Antibody Fv designs against an RNase A-like domain-containing protein

The target is an RNase A-like domain-containing protein from Enterobacterales, possibly a single domain of it: MARHIGQTDEQMIARLGVPKAPARASTFYNIRHAELLISDALSVKGHQIESALKYMQPGSRLRLDHRFNISTGRYIDKGTTSFKKSFGLRVIIEAKKLGDKTYYIVTAYPVP

The starting Fv, with its heavy chain (HC) and light chain (LC) each numbered sequentially, is: VH: QVQLVQSGGGLVKPGGSLRLSCAASGFTFNDYIMSWIRQAPGKGLEWVSDINSIFGRIEYADFVKGRLTISRDNVKNSMYLHMNSLRVEDTAVYYCARTRFGLDVWGQGTLVTVSA VL: EIVMTQSPGTLSLSPGETATLSCRASQMLEDELVAWYQQRRGQAPRLLIYGASERATDTPDRFRGSGSGTDFILTISRLEPEDFAVYYCQYRNDYTLTFGQGTKLEIK

The two are predicted to dock like this:
């Protein structure tokens, strides 16, 4: 998650300038904004997460995508010159224990 | 019905201690950042502290200087403000609030009076 | 550290008029995490606007938030008697929440 919090234009451009760079770099504006977005998404998807975790093996992962009315952060696509505001969020969670409904947040980042 | 109900507070002498309580109902308490906000008589709103159990982060305003401690009990759906070494300038109404995209749910407020 | 400065300190208007309340940040706020609160006498604050321009649940549409960067505005059209209250702007950053000092909207 640190690569996705409060990154400058220069830091994101650098991430796109290496061999095998990702197709996009994105950042939350700051850590408190990231925490608010992630907490809200997890609350809204509470039943979905609970149901999925009931049958997930420990260490398996679930991708959660959620959209907001407010900007989640900024992004730039590889091969472009303009930073854009994002309104989507992706959260990856990992199951702790079979049937326990507990999980870790592996990573989270803004998406378009 | 989403609700925050506060208890505690009262009159205490300088150097004294007090515990404020905030009981939540009607929402999944564990998923939210919770905040304490205070307001001295006739003055504006002042942030005191935040607590986020998902990320294990606790933040305090600079004026706190270790004297006030926030905690939460996710089993009891409650948040606390433990107040120690109280000063006259800590006299205020203390509000608990739920954080979403703004402080969208507020408790009714609890008066703390610190007086010799 | 970011300071939110509200103006005017007091605004005297009549019902039916339009109020314009200002909140200025001491530096650029890219995330626009600015909120506005109403506090009526003897009551807890109430969230009106979040994200600079999004109305909170049950906020009447006569309340409009706008602005970006350093300058943020709350506009209240067609003032009603219950709108005469104190208004606070608020910003959050990595480690703190900061309130403006308040604008008192009073009946003329």
């Amino acid at each position: 998650m640190a690569r996705h919090i409060g990154q400058t234009d220069e830091q994101m451009i650098a991430r796109l300038g290496v061999p095998k760079a990702p197709a996009r770099a994105s950042t939350f504006y700051n850590i408190r904004h990231a925490e608010l977005l992630i907490s809200d998404a997890l609350s809204v998807k509470g039943h979905q997460i609970e149901s999925a975790l009931k049958y997930m093996q420990p260490g398996s992962r679930l991708r959660l995508d959620h959209r907001f009315n407010i900007s989640t952060g900024r992004y730039i696509d590889k091969g472009t010159t303009s930073f854009k505001k994002s309104f989507g969020l992706r959260v990856i969670i990992e199951a702790k224990k079979l049937g326990d409904k507990t999980y870790y947040i592996v990573t989270a980042y803004p998406v378009p | 019905q989403v609700q925050l109900v506060q208890s505690g507070g009262g009159l205490v002498k300088p150097g004294g201690s007090l515990r404020l309580s905030c009981a939540a109902s009607g929402f999944t308490f564990n998923d939210y950042i919770m905040s304490w906000i205070r307001q001295a008589p006739g003055k504006g709103l002042e942030w005191v502290s935040d607590i986020n159990s998902i990320f294990g982060r606790i933040e305090y305003a600079d004026f706190v200087k270790g004297r006030l401690t926030i905690s939460r009990d996710n089993v009891k759906n409650s948040m606390y403000l433990h107040m120690n070494s109280l000063r006259v300038e800590d006299t205020a109404v203390y509000y608990c609030a739920r954080t979403r995209f703004g402080l969208d749910v507020w408790g009714q407020g609890t008066l703390v009076t610190v007086s010799a | 550290e970011i300071v939110m400065t509200q103006s005017p300190g007091t605004l005297s208007l009549s019902p039916g008029e339009t109020a314009t309340l200002s909140c200025r940040a001491s530096q650029m706020l890219e995330d626009e995490l600015v909120a506005w609160y109403q506090q009526r006498r003897g009551q807890a604050p109430r969230l009106l606007i979040y994200g600079a321009s999004e109305r909170a649940t049950d906020t009447p549409d006569r309340f409009r938030g706008s602005g970006s960067g350093t300058d943020f505005i709350l506009t209240i059209s067609r003032l009603e008697p219950e709108d005469f209250a104190v208004y606070y702007c608020q910003y959050r950053n990595d480690y703190t929440l900061t309130f403006g000092q308040g604008t008192k909207l009073e009946i003329k």

None of these binders has been made or tested; all structures and binding effects are predictions.

Predicted binding verdict, HC R57L: worsened. In CDR-H2, R57 forms a salt bridge with target E35 and lies against I31, though close to the positive R32. With leucine, the model finds no reliable binding arrangement. Losing the charge pair is a plausible cause, but the new contacts are too uncertain to confirm it.

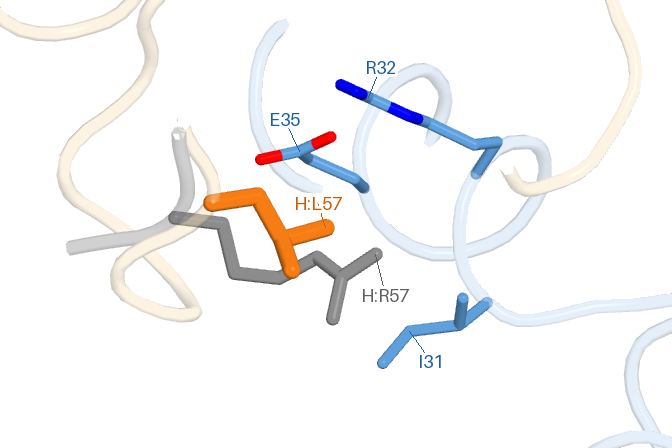
HC R57L near target I31, R32 and E35, with the old side chain gray, the new one orange and target residues blue. Throughout, dashed lines are the polar contacts of just the one model drawn; the text follows the consensus of the predictions, so the two can differ.

Here is the computed call for HC D31T: binding is up. The CDR-H1 aspartate only rests against target S43. Threonine keeps that contact and adds a hydrogen bond, suggesting that a small, neutral hydroxyl side chain suits this serine. This design becomes the parent sequence.

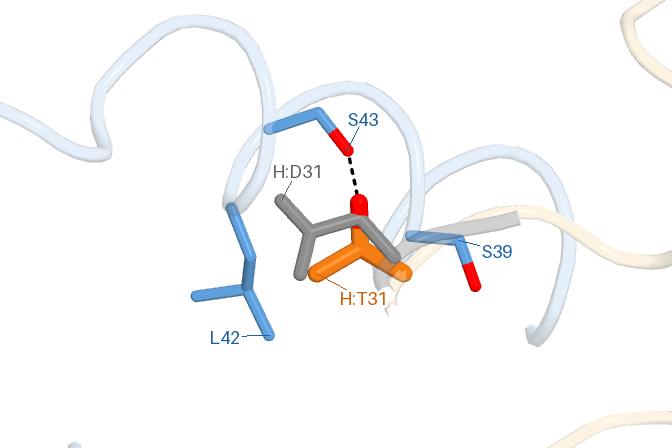
HC D31T with target S39, L42 and S43.

Checked in silico, LC E54N looks like a binder upgrade. The CDR-L2 glutamate grazes target N69, and asparagine only brushes N69 and I70, which explains little. Elsewhere, HC N52 gains a hydrogen bond to target S39, so the benefit may be indirect. The mutation is carried forward.

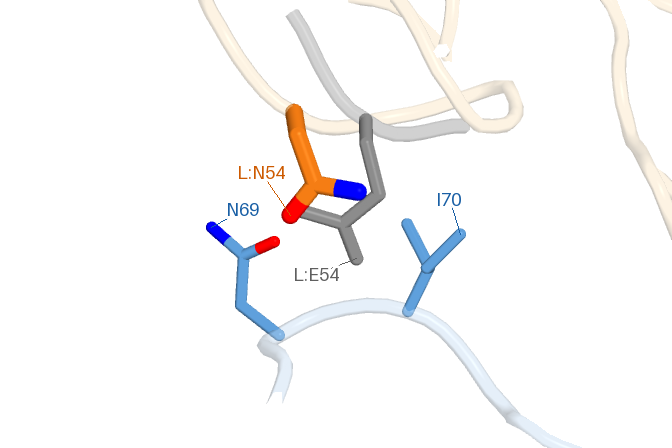
LC E54N with target N69 and I70.

My guess from the model is that HC R100M weakens binding sharply. R100, in CDR-H3, makes a salt bridge with target D40. Methionine still touches the aspartate but offers no countercharge, which probably accounts for much of the loss. The HC N52 bond to target S39 also disappears.

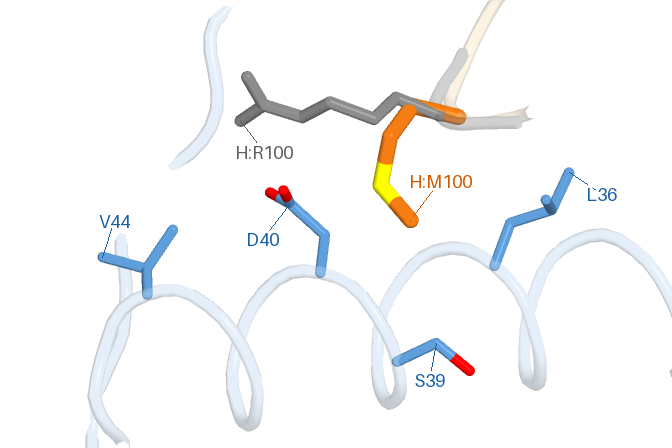
HC R100M with target L36, S39, D40 and V44.

For HC I54Y, the predicted verdict is worsened binding. This CDR-H2 isoleucine sits against S39 and L42 on a target helix, whereas tyrosine reaches only L42. The compact, branched side chain seems to fit the helix surface better than a long aromatic one.

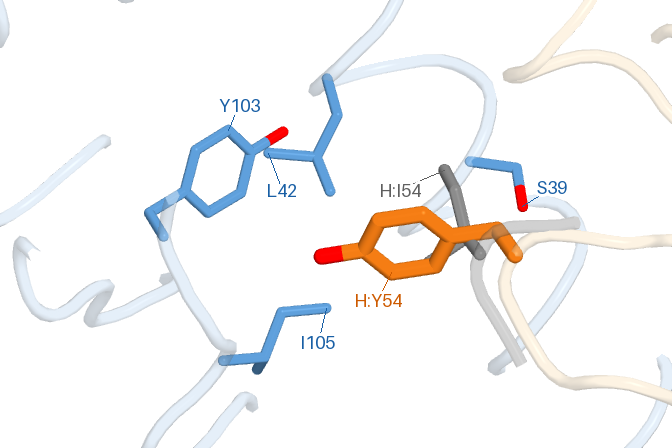
HC I54Y with target S39, L42, Y103 and I105.

The call for LC D31V is that modelled binding goes up. In CDR-L1, aspartate contacts target Y29 and H33 and hydrogen-bonds to N30. Valine gives up that bond but stays against both rings, which may prefer a nonpolar neighbor. HC Y32 gains a backbone hydrogen bond to target S43, while salt bridges from HC D50 to target R32 and LC E30 to target R74 are lost, so those pairs appear dispensable. The mutation joins HC D31T and LC E54N in the parent sequence.

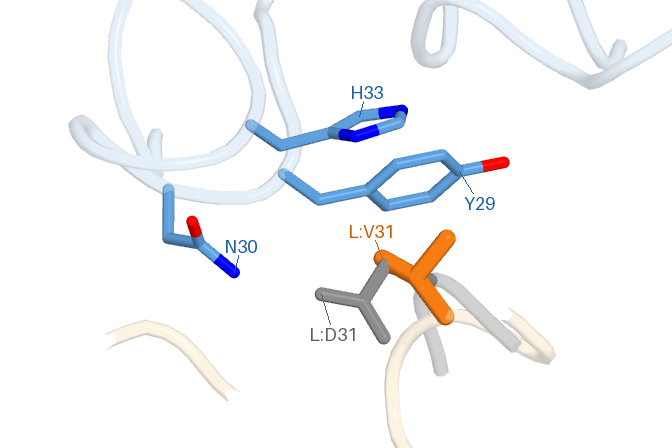
LC D31V with target Y29, N30 and H33.

In silico, HC F55Y looks like a major binder downgrade. The CDR-H2 phenylalanine lies against target E35, I38 and I105. Tyrosine loses I105, and the links from HC N52 to target S39 and HC E59 to target R32 break. The added hydroxyl is probably too polar or too bulky for the patch formed by these isoleucines.

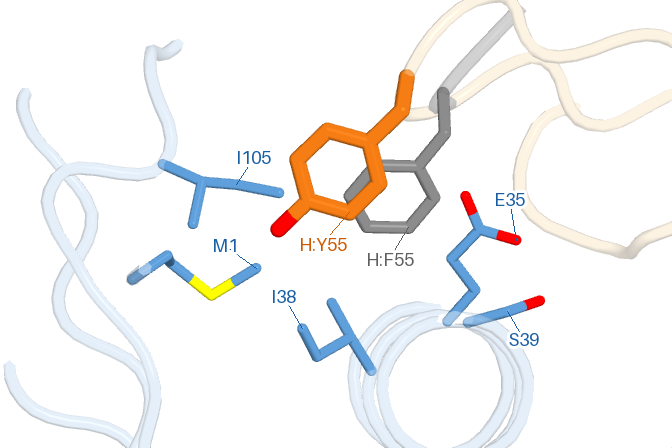
HC F55Y with target M1, E35, I38, S39 and I105.

I expect that LC L33Q weakens binding. Both side chains touch target H33 from CDR-L1, but glutamine brings an amide that gains no hydrogen bond to the target. Leucine may simply be the better cover for the histidine ring, although HC N52 also loses its bond to target S39.

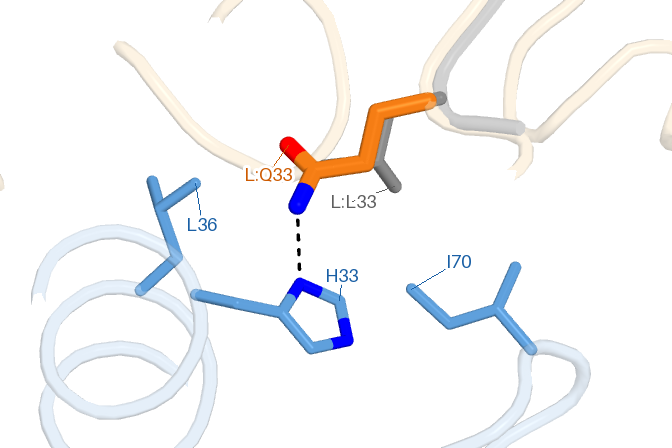
LC L33Q with target H33, L36 and I70.

Computed binding verdict, HC F55A: much worsened. Alanine keeps none of phenylalanine's contacts with target E35, I38 and I105, and the binder shifts position. Backbone hydrogen bonds from HC T31 and HC Y32 to target S43 go, as does the HC N52 bond to S39. Taken with the tyrosine result, this suggests an anchor that needs both hydrophobic bulk and a close fit.

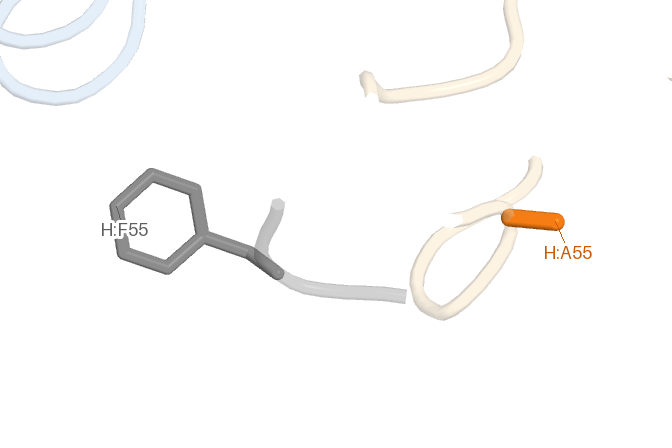
HC F55A, with the old binder overlaid on the new pose and no target residue near enough to draw.

Here is the call for HC R57K: predicted binding is about flat. Lysine preserves the salt bridge to target E35 and no longer lies against R32, while HC E59 loses its own bridge to R32. Since lysine is tolerated where leucine is not, positive charge seems to matter more than arginine's particular shape. The parent sequence keeps arginine.

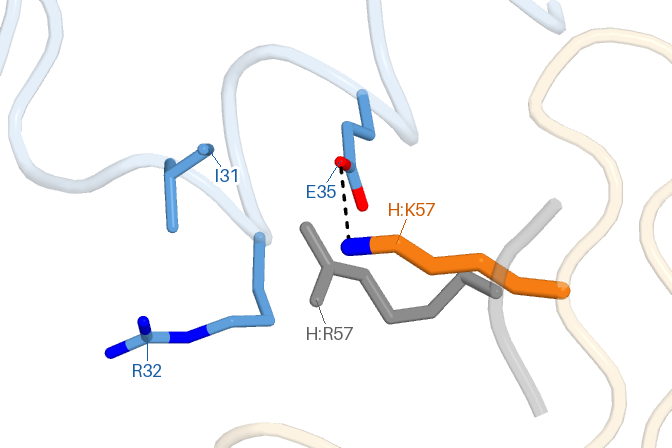
HC R57K with target I31, R32 and E35.

Checked computationally, HC N52E looks like a severe downgrade. Asparagine hydrogen-bonds to target S39 from CDR-H2. Glutamate loses that bond and puts a negative charge near target E35, where repulsion is likely. The backbone bonds from HC T31 and HC Y32 to target S43 also disappear.

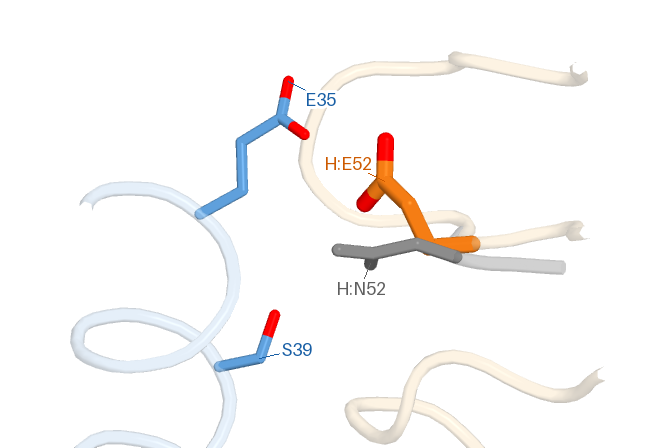
HC N52E with target E35 and S39.

My prediction is that LC Y50E greatly weakens binding. Although it is a framework residue, Y50 hydrogen-bonds to target N69 in the parent sequence. Glutamate makes no lasting contact with the target, perhaps because it lacks tyrosine's reach and ring surface. The links from HC N52 to target S39 and HC E59 to target R32 are lost too.

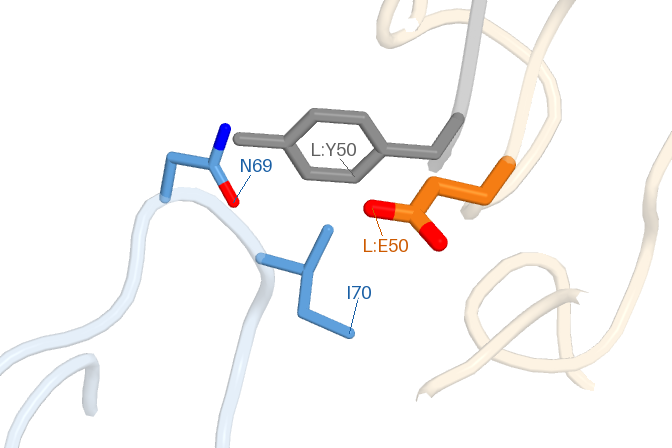
LC Y50E with target N69 and I70.

For HC F101L, the modelled verdict is roughly steady binding. The CDR-H3 phenylalanine nestles among target L36, L37, D40, F68 and I70, and leucine retains all but L37. An aromatic ring therefore appears optional at this mostly hydrophobic site. With no clear gain, phenylalanine stays.

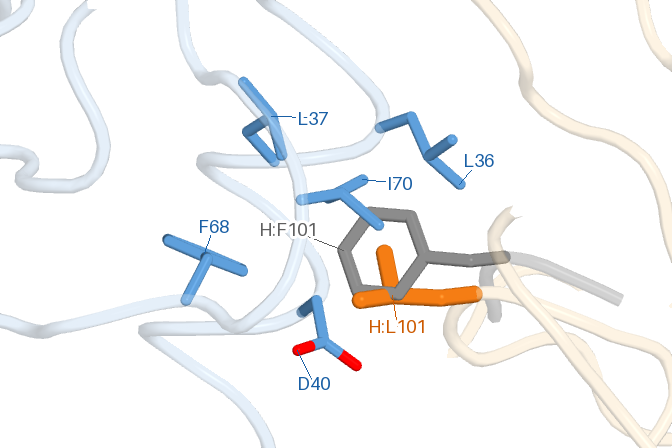
HC F101L with target L36, L37, D40, F68 and I70.

The computed call for HC R100W is that binding falls steeply. Tryptophan touches target D40 and hydrogen-bonds to it, but the salt bridge is gone, along with backbone bonds from HC T31 and HC Y32 to target S43 and the HC N52 bond to S39. Both neutral replacements fare badly, suggesting that neither surface contact nor a hydrogen bond makes up for arginine's charge.

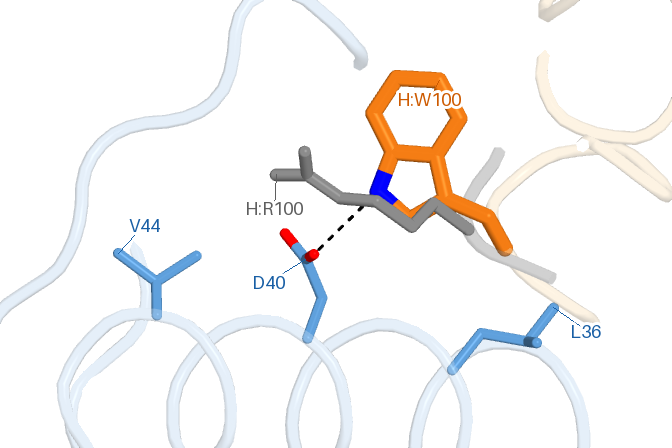
HC R100W with target L36, D40 and V44.

Run in silico, HC F101H looks like a binder downgrade. Histidine keeps target F68 and I70 and forms a hydrogen bond to D40, but loses L36 and L37. Because leucine holds L36 and performs about as well as phenylalanine, nonpolar contact with this helix seems worth more than the added bond.

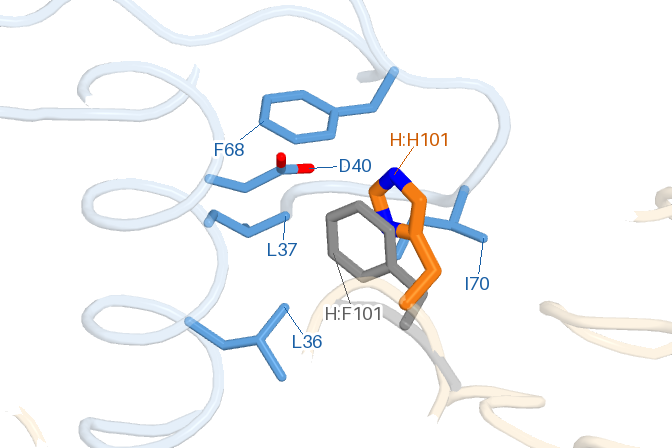
HC F101H with target L36, L37, D40, F68 and I70.

My guess is that HC T31V weakens predicted binding substantially. Valine resembles threonine in shape but lacks its hydroxyl. It still touches target S43 and picks up L42, yet the side-chain hydrogen bond to S43 is lost and the backbone bond moves to S39. HC N52 switches from target S39 to E35, and HC F55 loses target I105. The hydroxyl may help keep the heavy chain aligned along the helix.

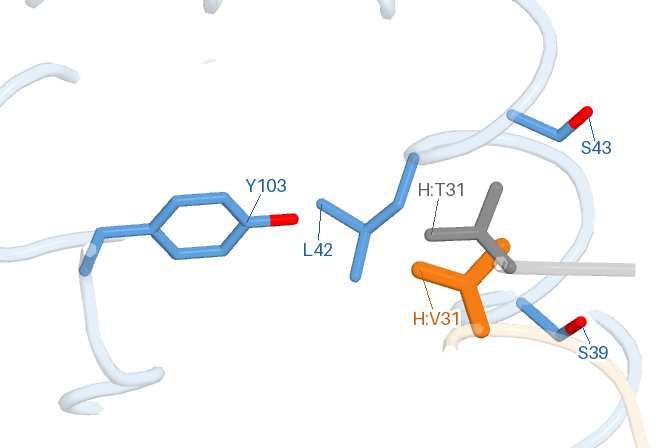
HC T31V with target S39, L42, S43 and Y103.

Predicted binding verdict, LC D94Q: essentially steady. The CDR-L3 aspartate touches target N30 and R32, with a backbone hydrogen bond to R32. Glutamine touches N30 and I31 instead. HC D50 regains its salt bridge to target R32, while LC R92 comes near that same positive charge. These changes may offset each other, and the mutation is not carried forward.

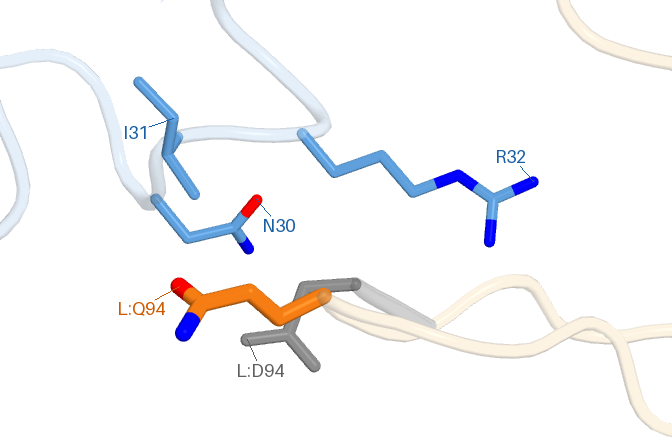
LC D94Q with target N30, I31 and R32.

The best design overall combines HC D31T, LC E54N and LC D31V. It is predicted to bind far better than the starting Fv, with moderate confidence in the modelled interface. Its sequence is: VH: QVQLVQSGGGLVKPGGSLRLSCAASGFTFNTYIMSWIRQAPGKGLEWVSDINSIFGRIEYADFVKGRLTISRDNVKNSMYLHMNSLRVEDTAVYYCARTRFGLDVWGQGTLVTVSA VL: EIVMTQSPGTLSLSPGETATLSCRASQMLEVELVAWYQQRRGQAPRLLIYGASNRATDTPDRFRGSGSGTDFILTISRLEPEDFAVYYCQYRNDYTLTFGQGTKLEIK

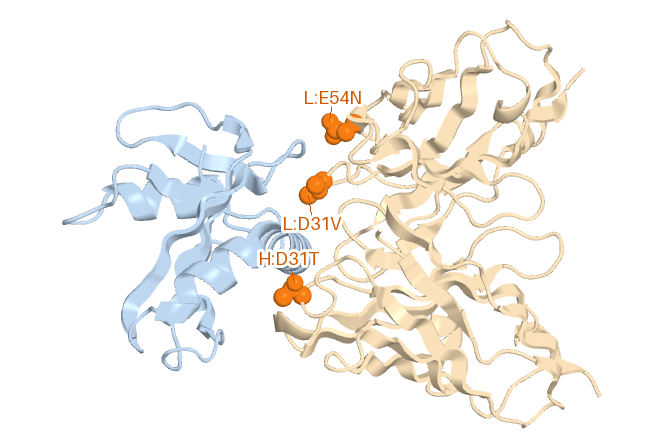
The final complex, with the target pale blue, the binder pale orange and side chains that differ from the start as orange spheres.

The predictions favor a binder whose heavy chain follows the target's helical face from E35 to S43, with positive charge opposite its acidic residues: arginine at HC 100 for target D40, and arginine or lysine at HC 57 for target E35. The serines favor neutral hydrogen-bonding partners, HC T31 for target S43 and HC N52 for target S39. The latter bond is missing from many of the poorer designs, though it may be a sign of good seating rather than its cause.

Nonpolar contacts complete the predicted heavy-chain interface: phenylalanine at HC 55 against target I38 and I105, isoleucine at HC 54 against target S39 and L42, and phenylalanine or leucine at HC 101 against target L36, F68 and I70. On the light chain, the models prefer LC V31 and LC L33 around target H33, LC Y50 at target N69, and asparagine over glutamate at LC 54. LC 94 tolerates glutamine, and individual salt bridges to target R32 appear negotiable.

The predictions argue against neutralizing HC 57 or HC 100, placing an acid at HC 52 or LC 50, removing the hydroxyl of HC T31, enlarging HC I54 to tyrosine, shrinking HC F55 to alanine, or adding polarity at HC 55, HC 101 or LC 33.